# Redesigning a nanobody against Killer suppression protein

The target was bacterial Killer suppression protein: MKVTFKNVKLRKFCESKSSSKKLRARLADLIAAEFVQDLVYGKPHPLKGDRLGQFAVSLEGAERLVFEPSNAQIPYKEDGGIDWAKVTEVCIVFIGDYHD

The starting nanobody, numbered sequentially along its chain: EVQVVESGGGLVQPGGSLRLSCAASGFTVNSEDQPVAWYRQAPGNQHERVAIIWREGGTIYPDSVKGRFTISRDNAKNTGYLQMNSLKSEDTAVYYCARIKVNVGLFVSYDYWGQGTQVTVSS

A model of the two together, with the target as the first chain:
């Protein structure tokens, strides 16, 4: 997929030599996948509540890689939910533990 | 420098089989930990992914090849494979092996593939 970052800090974190092997593996999965639905590893799942419209994969421990669709036209299902089987472009918006 | 060489293509009759190989060299990171994908391109068409094997060993195939194609890899040899059975005329294409390196500093979708190997299915 086409993968972008919400801000420069997230991009620099992912590009750091100190980035974890698991973070690099999940980033490679995002790049290699054609659709978000292709993802298999890291318990890939859509988020709810305050992060509705976002999607997560697990990293080390409680850490998550969180992204959202960035297609010029976001694909929706008939029920109004995002059709993750048709999402081909994503923007990484958060990396870390999102438990407050 | 990363190099990818595809091989094993050829001319076969419908219903025949071929085994493609994807040799990679020059990785400074453990490349057996990265996804490996096979793509094909017929003249005038866009690339179509025909197989992917994930770092953890899971595989995905499109319906057009599911049950006929099998992707695998040998991590010790840094080599990927595509076994193609029950070949059809619509499988005629140049086949490319794609590898990914994330630590290069920019987003890169399949930076490393070779010149491809031609598969021709014709009676």
């Amino acid at each position: 997929m086409k993968v972008t970052f919400k801000n420069v800090k997230l991009r620099k974190f992912c590009e750091s030599k100190s980035s974890s092997k698991k973070l690099r593996a999940r980033l490679a999965d995002l790049i290699a996948a054609e659709f978000v639905q292709d993802l298999v590893y890291g318990k890939p799942h859509p988020l709810k509540g305050d992060r509705l419209g976002q999607f997560a994969v697990s990293l080390e421990g409680a850490e998550r890689l969180v992204f959202e669709p960035s297609n010029a036209q976001i694909p929706y299902k008939e029920d109004g939910g995002i059709d993750w089987a048709k999402v081909t472009e994503v923007c990484i918006v958060f990396i870390g533990d999102y438990h407050d | 420098e990363v190099q990818v060489v595809e091989s094993g293509g050829g001319l076969v009759q419908p219903g025949g089989s071929l085994r493609l190989s994807c040799a990679a060299s020059g990785f400074t990171v453990n490349s057996e930990d990265q996804p490996v994908a096979w793509y094909r391109q017929a003249p005038g068409n866009q690339h179509e992914r025909v197989a992917i094997i994930w770092r953890e060993g899971g595989t995905i195939y499109p319906d057009s090849v599911k049950g006929r194609f099998t992707i695998s890899r040998d991590n010790a040899k840094n080599t990927g494979y595509l076994q193609m059975n029950s070949l059809k005329s619509e499988d005629t294409a140049v086949y490319y092996c794609a590898r990914i390196k994330v630590n290069v500093g920019l987003f890169v979708s399949y930076d490393y593939w070779g010149q491809g190997t031609q598969v021709t299915v014709s009676s």

All structures and outcomes here were predicted by a model, and no binding was measured.

## Trial 1: Q34W

Replacing Gln34 in the binder's CDR1 with tryptophan was predicted to improve binding, and Q34W entered the baseline. The glutamine had only grazed target Ala28, and the tryptophan made no steady contact, but the whole nanobody shifted. Binder Tyr39 gained a hydrogen bond to target Glu34, while binder Trp54 gained packing on target Ala32 and a hydrogen bond to the backbone of target Asp38.

In exchange, binder Pro35 and Ile52 left target Ala28 and Ala32, respectively, and binder Glu56 lost its salt bridge to target Arg26. The benefit probably came indirectly, through the new pose.

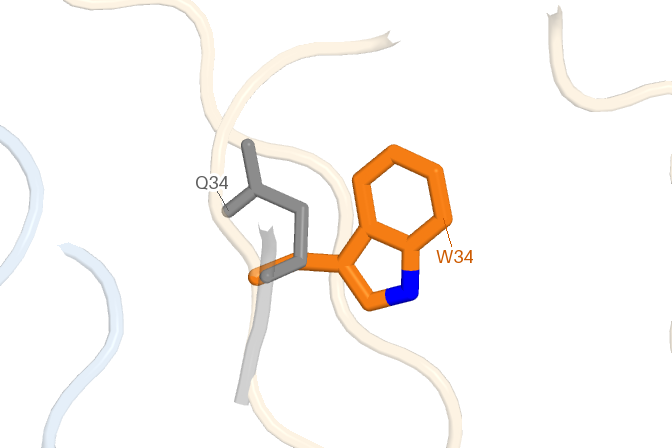
Q34W with the old binder laid onto the new pose, the old side chain gray and the new one orange; target residues, blue in close-ups, are too distant to appear. In every panel, a dashed line is a polar contact in that particular model; the description keeps to bonds found in a majority of the models.

## Trial 2: S109W

S109W, in CDR3, was expected to give a much weaker binder. Binder Ser109 had lightly brushed target Ile31, and the tryptophan packed against it. An aromatic ring on an aliphatic side chain is usually a reasonable match, so the contacts did not explain the drop.

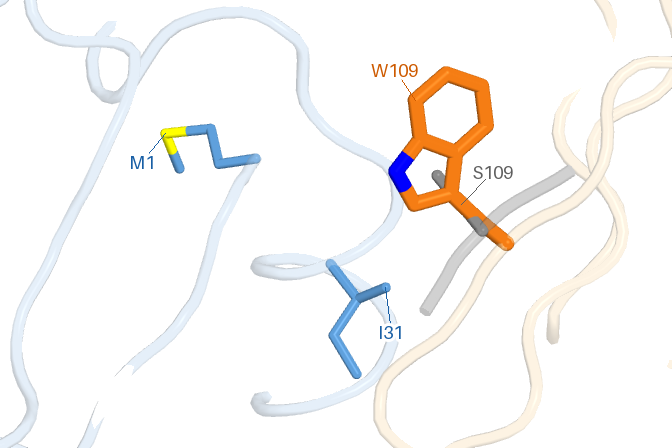
S109W with target Met1 and Ile31.

## Trial 3: E56I

The CDR2 substitution E56I left predicted binding about the same and was not kept. Glutamate and isoleucine both packed against target Tyr41. With the salt bridge to target Arg26 already absent from this baseline, the charge apparently contributed little.

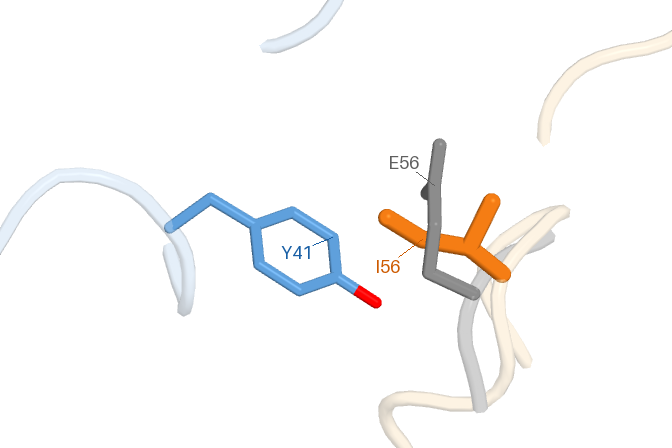
E56I beside target Tyr41.

## Trial 4: S109V

Valine in place of CDR3's Ser109 was predicted to impair binding severely. The serine had sat just within reach of target Ile31, but the variant could not be placed reliably on the target. Since tryptophan also fared badly, the position may need a small or polar residue, perhaps to preserve the loop's shape.

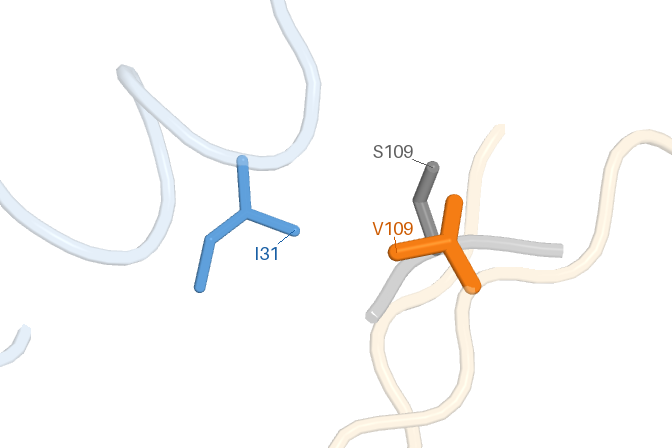
S109V laid onto the earlier design's pose, with target Ile31.

## Trial 5: W54K

With W54K in CDR2, the nanobody was expected to be a far weaker binder. Its Trp54 had covered target Asp29, Ala32, Ala33, Asp38, Val40 and Tyr41, and the lysine variant had no dependable binding orientation. Two nearby aspartates might seem to invite a positive charge, but a thin, flexible chain probably could not replace a broad ring lying across alanines and valine.

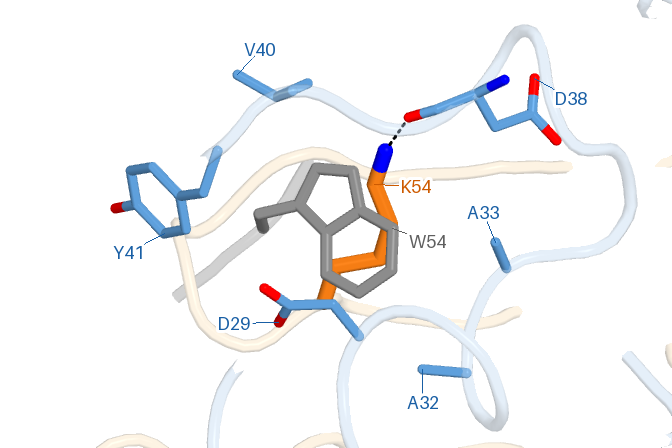
W54K with target Asp29, Ala32, Ala33, Asp38, Val40 and Tyr41.

## Trial 6: W54F and Y110T

Together, W54F in CDR2 and Y110T in CDR3 were predicted to improve binding, and both joined the baseline. Binder Phe54 still lay against target Asp29, Ala33, Asp38 and Val40, though it lacked tryptophan's backbone hydrogen bond and its contacts with target Ala32 and Tyr41. Binder position 110 had no steady contact before or after.

Elsewhere, binder Glu56 recovered its salt bridge to target Arg26 while approaching the like-charged target Asp29, and binder Arg49 lost its salt bridge to target Glu34. A smaller ring seemed sufficient for this patch, but neither substitution could be credited alone.

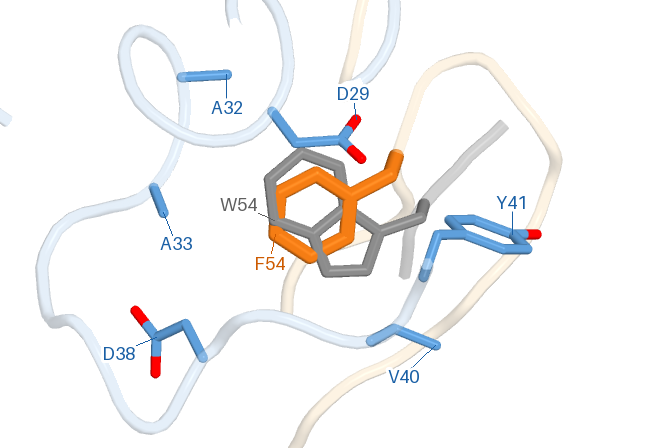
W54F with target Asp29, Ala32, Ala33, Asp38, Val40 and Tyr41.

## Trial 7: I60T

I60T, in CDR2, was expected to make a stronger binder and was carried forward. The isoleucine had rested on target Asp38 and Val40. Threonine gave up the valine contact, stayed against the aspartate and formed a hydrogen bond to its backbone. Threonine is branched like isoleucine but carries a hydroxyl, which probably suited this polar spot better than hydrocarbon alone.

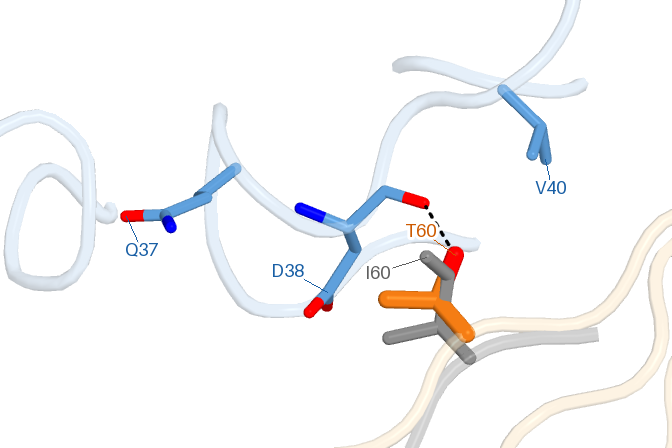
I60T with target Gln37, Asp38 and Val40.

## Trial 8: P35K and F54M

Pairing P35K in CDR1 with F54M in CDR2 was predicted to impair binding sharply. Binder Lys35 kept proline's contact with target Ala32 and added a hydrogen bond to its backbone. In this baseline, binder Phe54 reached target Asp29, Ala32, Ala33, Asp38 and Val40, whereas methionine reached only the first three.

Binder Thr60 also lost its hydrogen bond and binder Val104 left target Arg24, although binder Arg49 gained packing on target Phe35. Losing the ring was a plausible cause, but so was losing proline's rigidity.

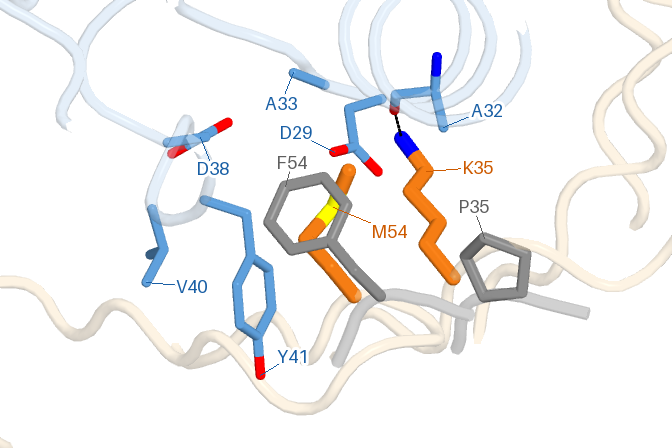
F54M and P35K with target Asp29, Ala32, Ala33, Asp38, Val40 and Tyr41.

## Trial 9: G58W

The CDR2 variant G58W was expected to be a much weaker binder. The glycine had made a backbone hydrogen bond to target Tyr41. Tryptophan instead spread over target Asp29 and the stretch from Asp38 to Tyr41, and binder Phe107 picked up target Leu27 and Ile31.

However, binder Phe54 lost target Asp38 and Val40, and binder Tyr39 lost its hydrogen bond to target Glu34. The new ring seemed to compete for a surface that was already well occupied.

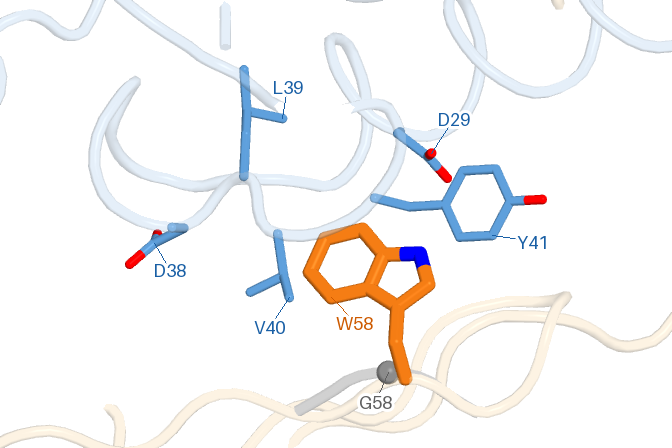
G58W with target Asp29, Asp38, Leu39, Val40 and Tyr41.

## Trial 10: G57Y

G57Y, next door in CDR2, was predicted to impair binding heavily. The glycine had only skimmed target Tyr41, and tyrosine found no steady partner. Binder Phe107 gained target Ile31, but the hydrogen bonds from binder Tyr39 and Thr60 to target Glu34 and Asp38 disappeared. Glycine allows backbone angles that other residues resist, so the substitution may have distorted the loop.

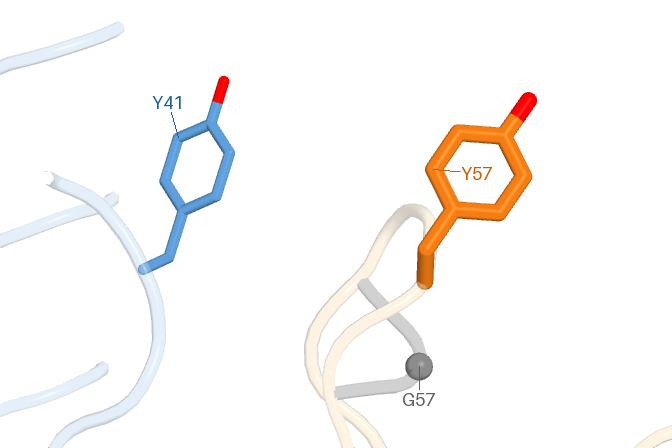
G57Y with target Tyr41.

## Trial 11: G105L and F107Q

Combining G105L and F107Q in CDR3 was expected to yield a weaker binder. Leucine packed against target Glu15, which glycine had hardly reached. Binder Phe107 had contacted target Phe5, Arg11, Cys14 and Glu15, and glutamine retained only the first. The loss of aromatic packing may have outweighed the leucine's contact, though the two effects were not separated.

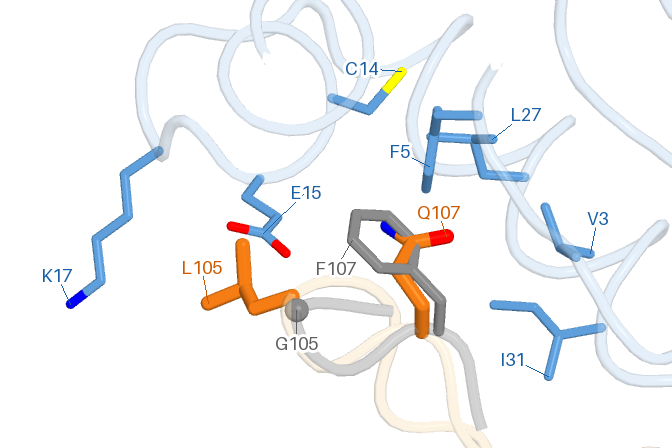
F107Q and G105L with target residues including Phe5, Cys14 and Glu15.

## Trial 12: V104L

Predicted binding was essentially unchanged by V104L in CDR3, so the baseline kept valine. Both side chains lay against Arg24, Leu27 and Ala28 on a target helix. Binder Phe107 gained target Ile31, while binder Val102 lost target Ala32. The site appeared to accept either aliphatic residue without rewarding the extra carbon.

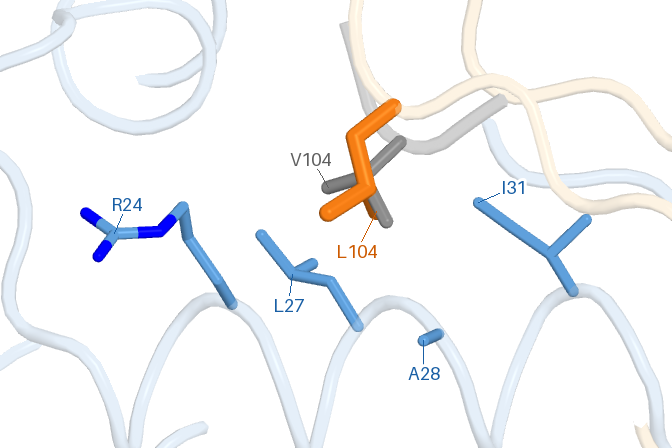
V104L with target Arg24, Leu27, Ala28 and Ile31.

## Trial 13: I100R

The CDR3 variant I100R was expected to bind about as well as the baseline and was not adopted. Arginine preserved isoleucine's packing on target Ala32 and added a hydrogen bond to that residue's backbone. Binder Phe107 gained target Ile31, but binder Thr60 lost its hydrogen bond to target Asp38, so the changes may have cancelled out.

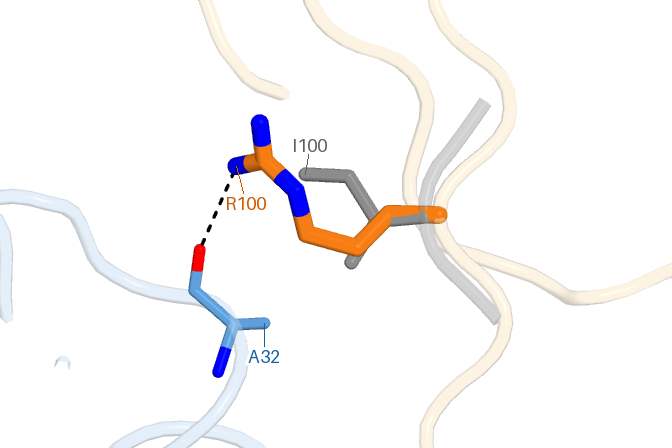
I100R beside target Ala32.

## Trial 14: G105K

G105K, in CDR3, had little predicted effect on binding and was set aside. Like glycine, lysine made only glancing contact with target Glu15. No salt bridge formed, suggesting that merely placing an opposite charge nearby was not enough.

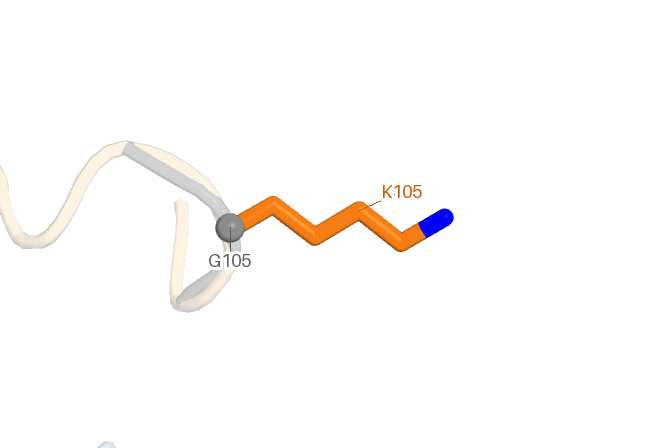
G105K, with no target residue close enough to be drawn.

## Trial 15: P35S and G105N

P35S in CDR1 and G105N in CDR3 were jointly predicted to impair binding. Asparagine formed a hydrogen bond to target Arg24 in place of glycine's faint contact with target Glu15, while serine lost most of proline's packing on target Ala32. Both variants that replaced binder Pro35 had fared worse, hinting that it mattered, but each carried a second substitution.

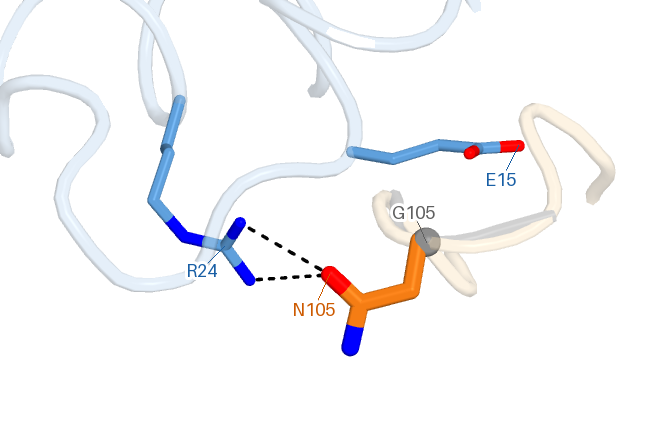
G105N with target Glu15 and Arg24.

## Trial 16: F54R

F54R, in CDR2, was expected to produce a far weaker binder. Phenylalanine had spanned target Asp29, Ala32, Ala33, Asp38 and Val40, and with arginine the model found no convincing complex. This echoed the lysine result and suggested that the patch preferred a neutral ring, despite its aspartates.

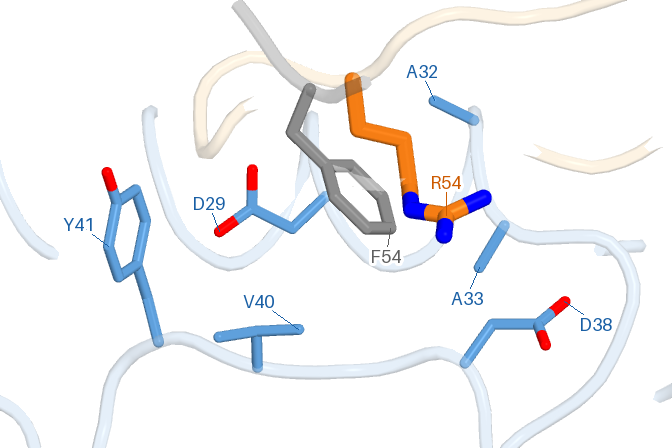
F54R with target Asp29, Ala32, Ala33, Asp38, Val40 and Tyr41.

## The final design

The best design carried Q34W, W54F, I60T and Y110T. It was expected to be a much stronger binder than the starting nanobody, and its interface was modelled with confidence.

Its sequence: EVQVVESGGGLVQPGGSLRLSCAASGFTVNSEDWPVAWYRQAPGNQHERVAIIFREGGTTYPDSVKGRFTISRDNAKNTGYLQMNSLKSEDTAVYYCARIKVNVGLFVSTDYWGQGTQVTVSS

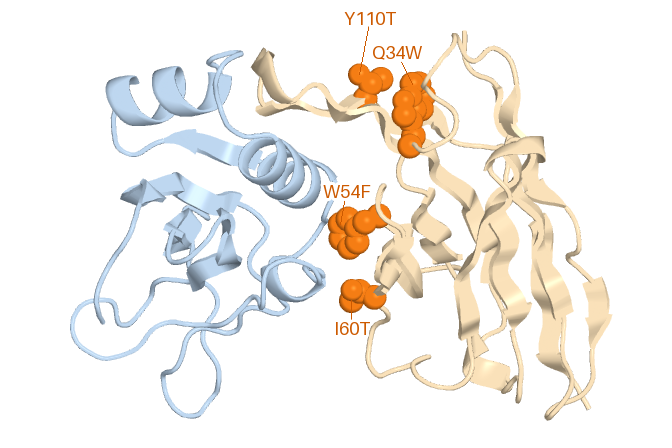
The whole final complex, with the target pale blue, the binder pale orange and the side chains that differ from the start as orange spheres.

## What this target wants from a binder

In CDR2, the predictions favored an aromatic residue at position 54, over target Asp29, Ala32, Ala33, Asp38 and Val40. They also favored glycines at binder positions 57 and 58, and a threonine at 60 bonding to the backbone of target Asp38. Around this patch, binder Tyr39, Arg49 and Glu56 made polar links to target Glu34, Asp38 and Arg26, respectively. Tryptophan at binder position 34 seemed to help indirectly.

Nonpolar side chains carried the rest of the modelled interface. Binder Pro35, Ile100, Val102 and Val104 lined the target helix from Arg24 to Ala32, and binder Phe107 reached target Phe5, Arg11, Cys14 and Glu15. The binder tolerated arginine at 100, leucine at 104 and lysine at 105 without predicted gain.

The predictions argued against a positive charge at binder position 54, bulky rings at 57 or 58, and larger hydrophobic residues at 109. More tentatively, they favored keeping binder Pro35 and Phe107, which were replaced only in paired substitutions. Added contacts often came with the loss of existing ones, and were not by themselves a sign of stronger predicted binding.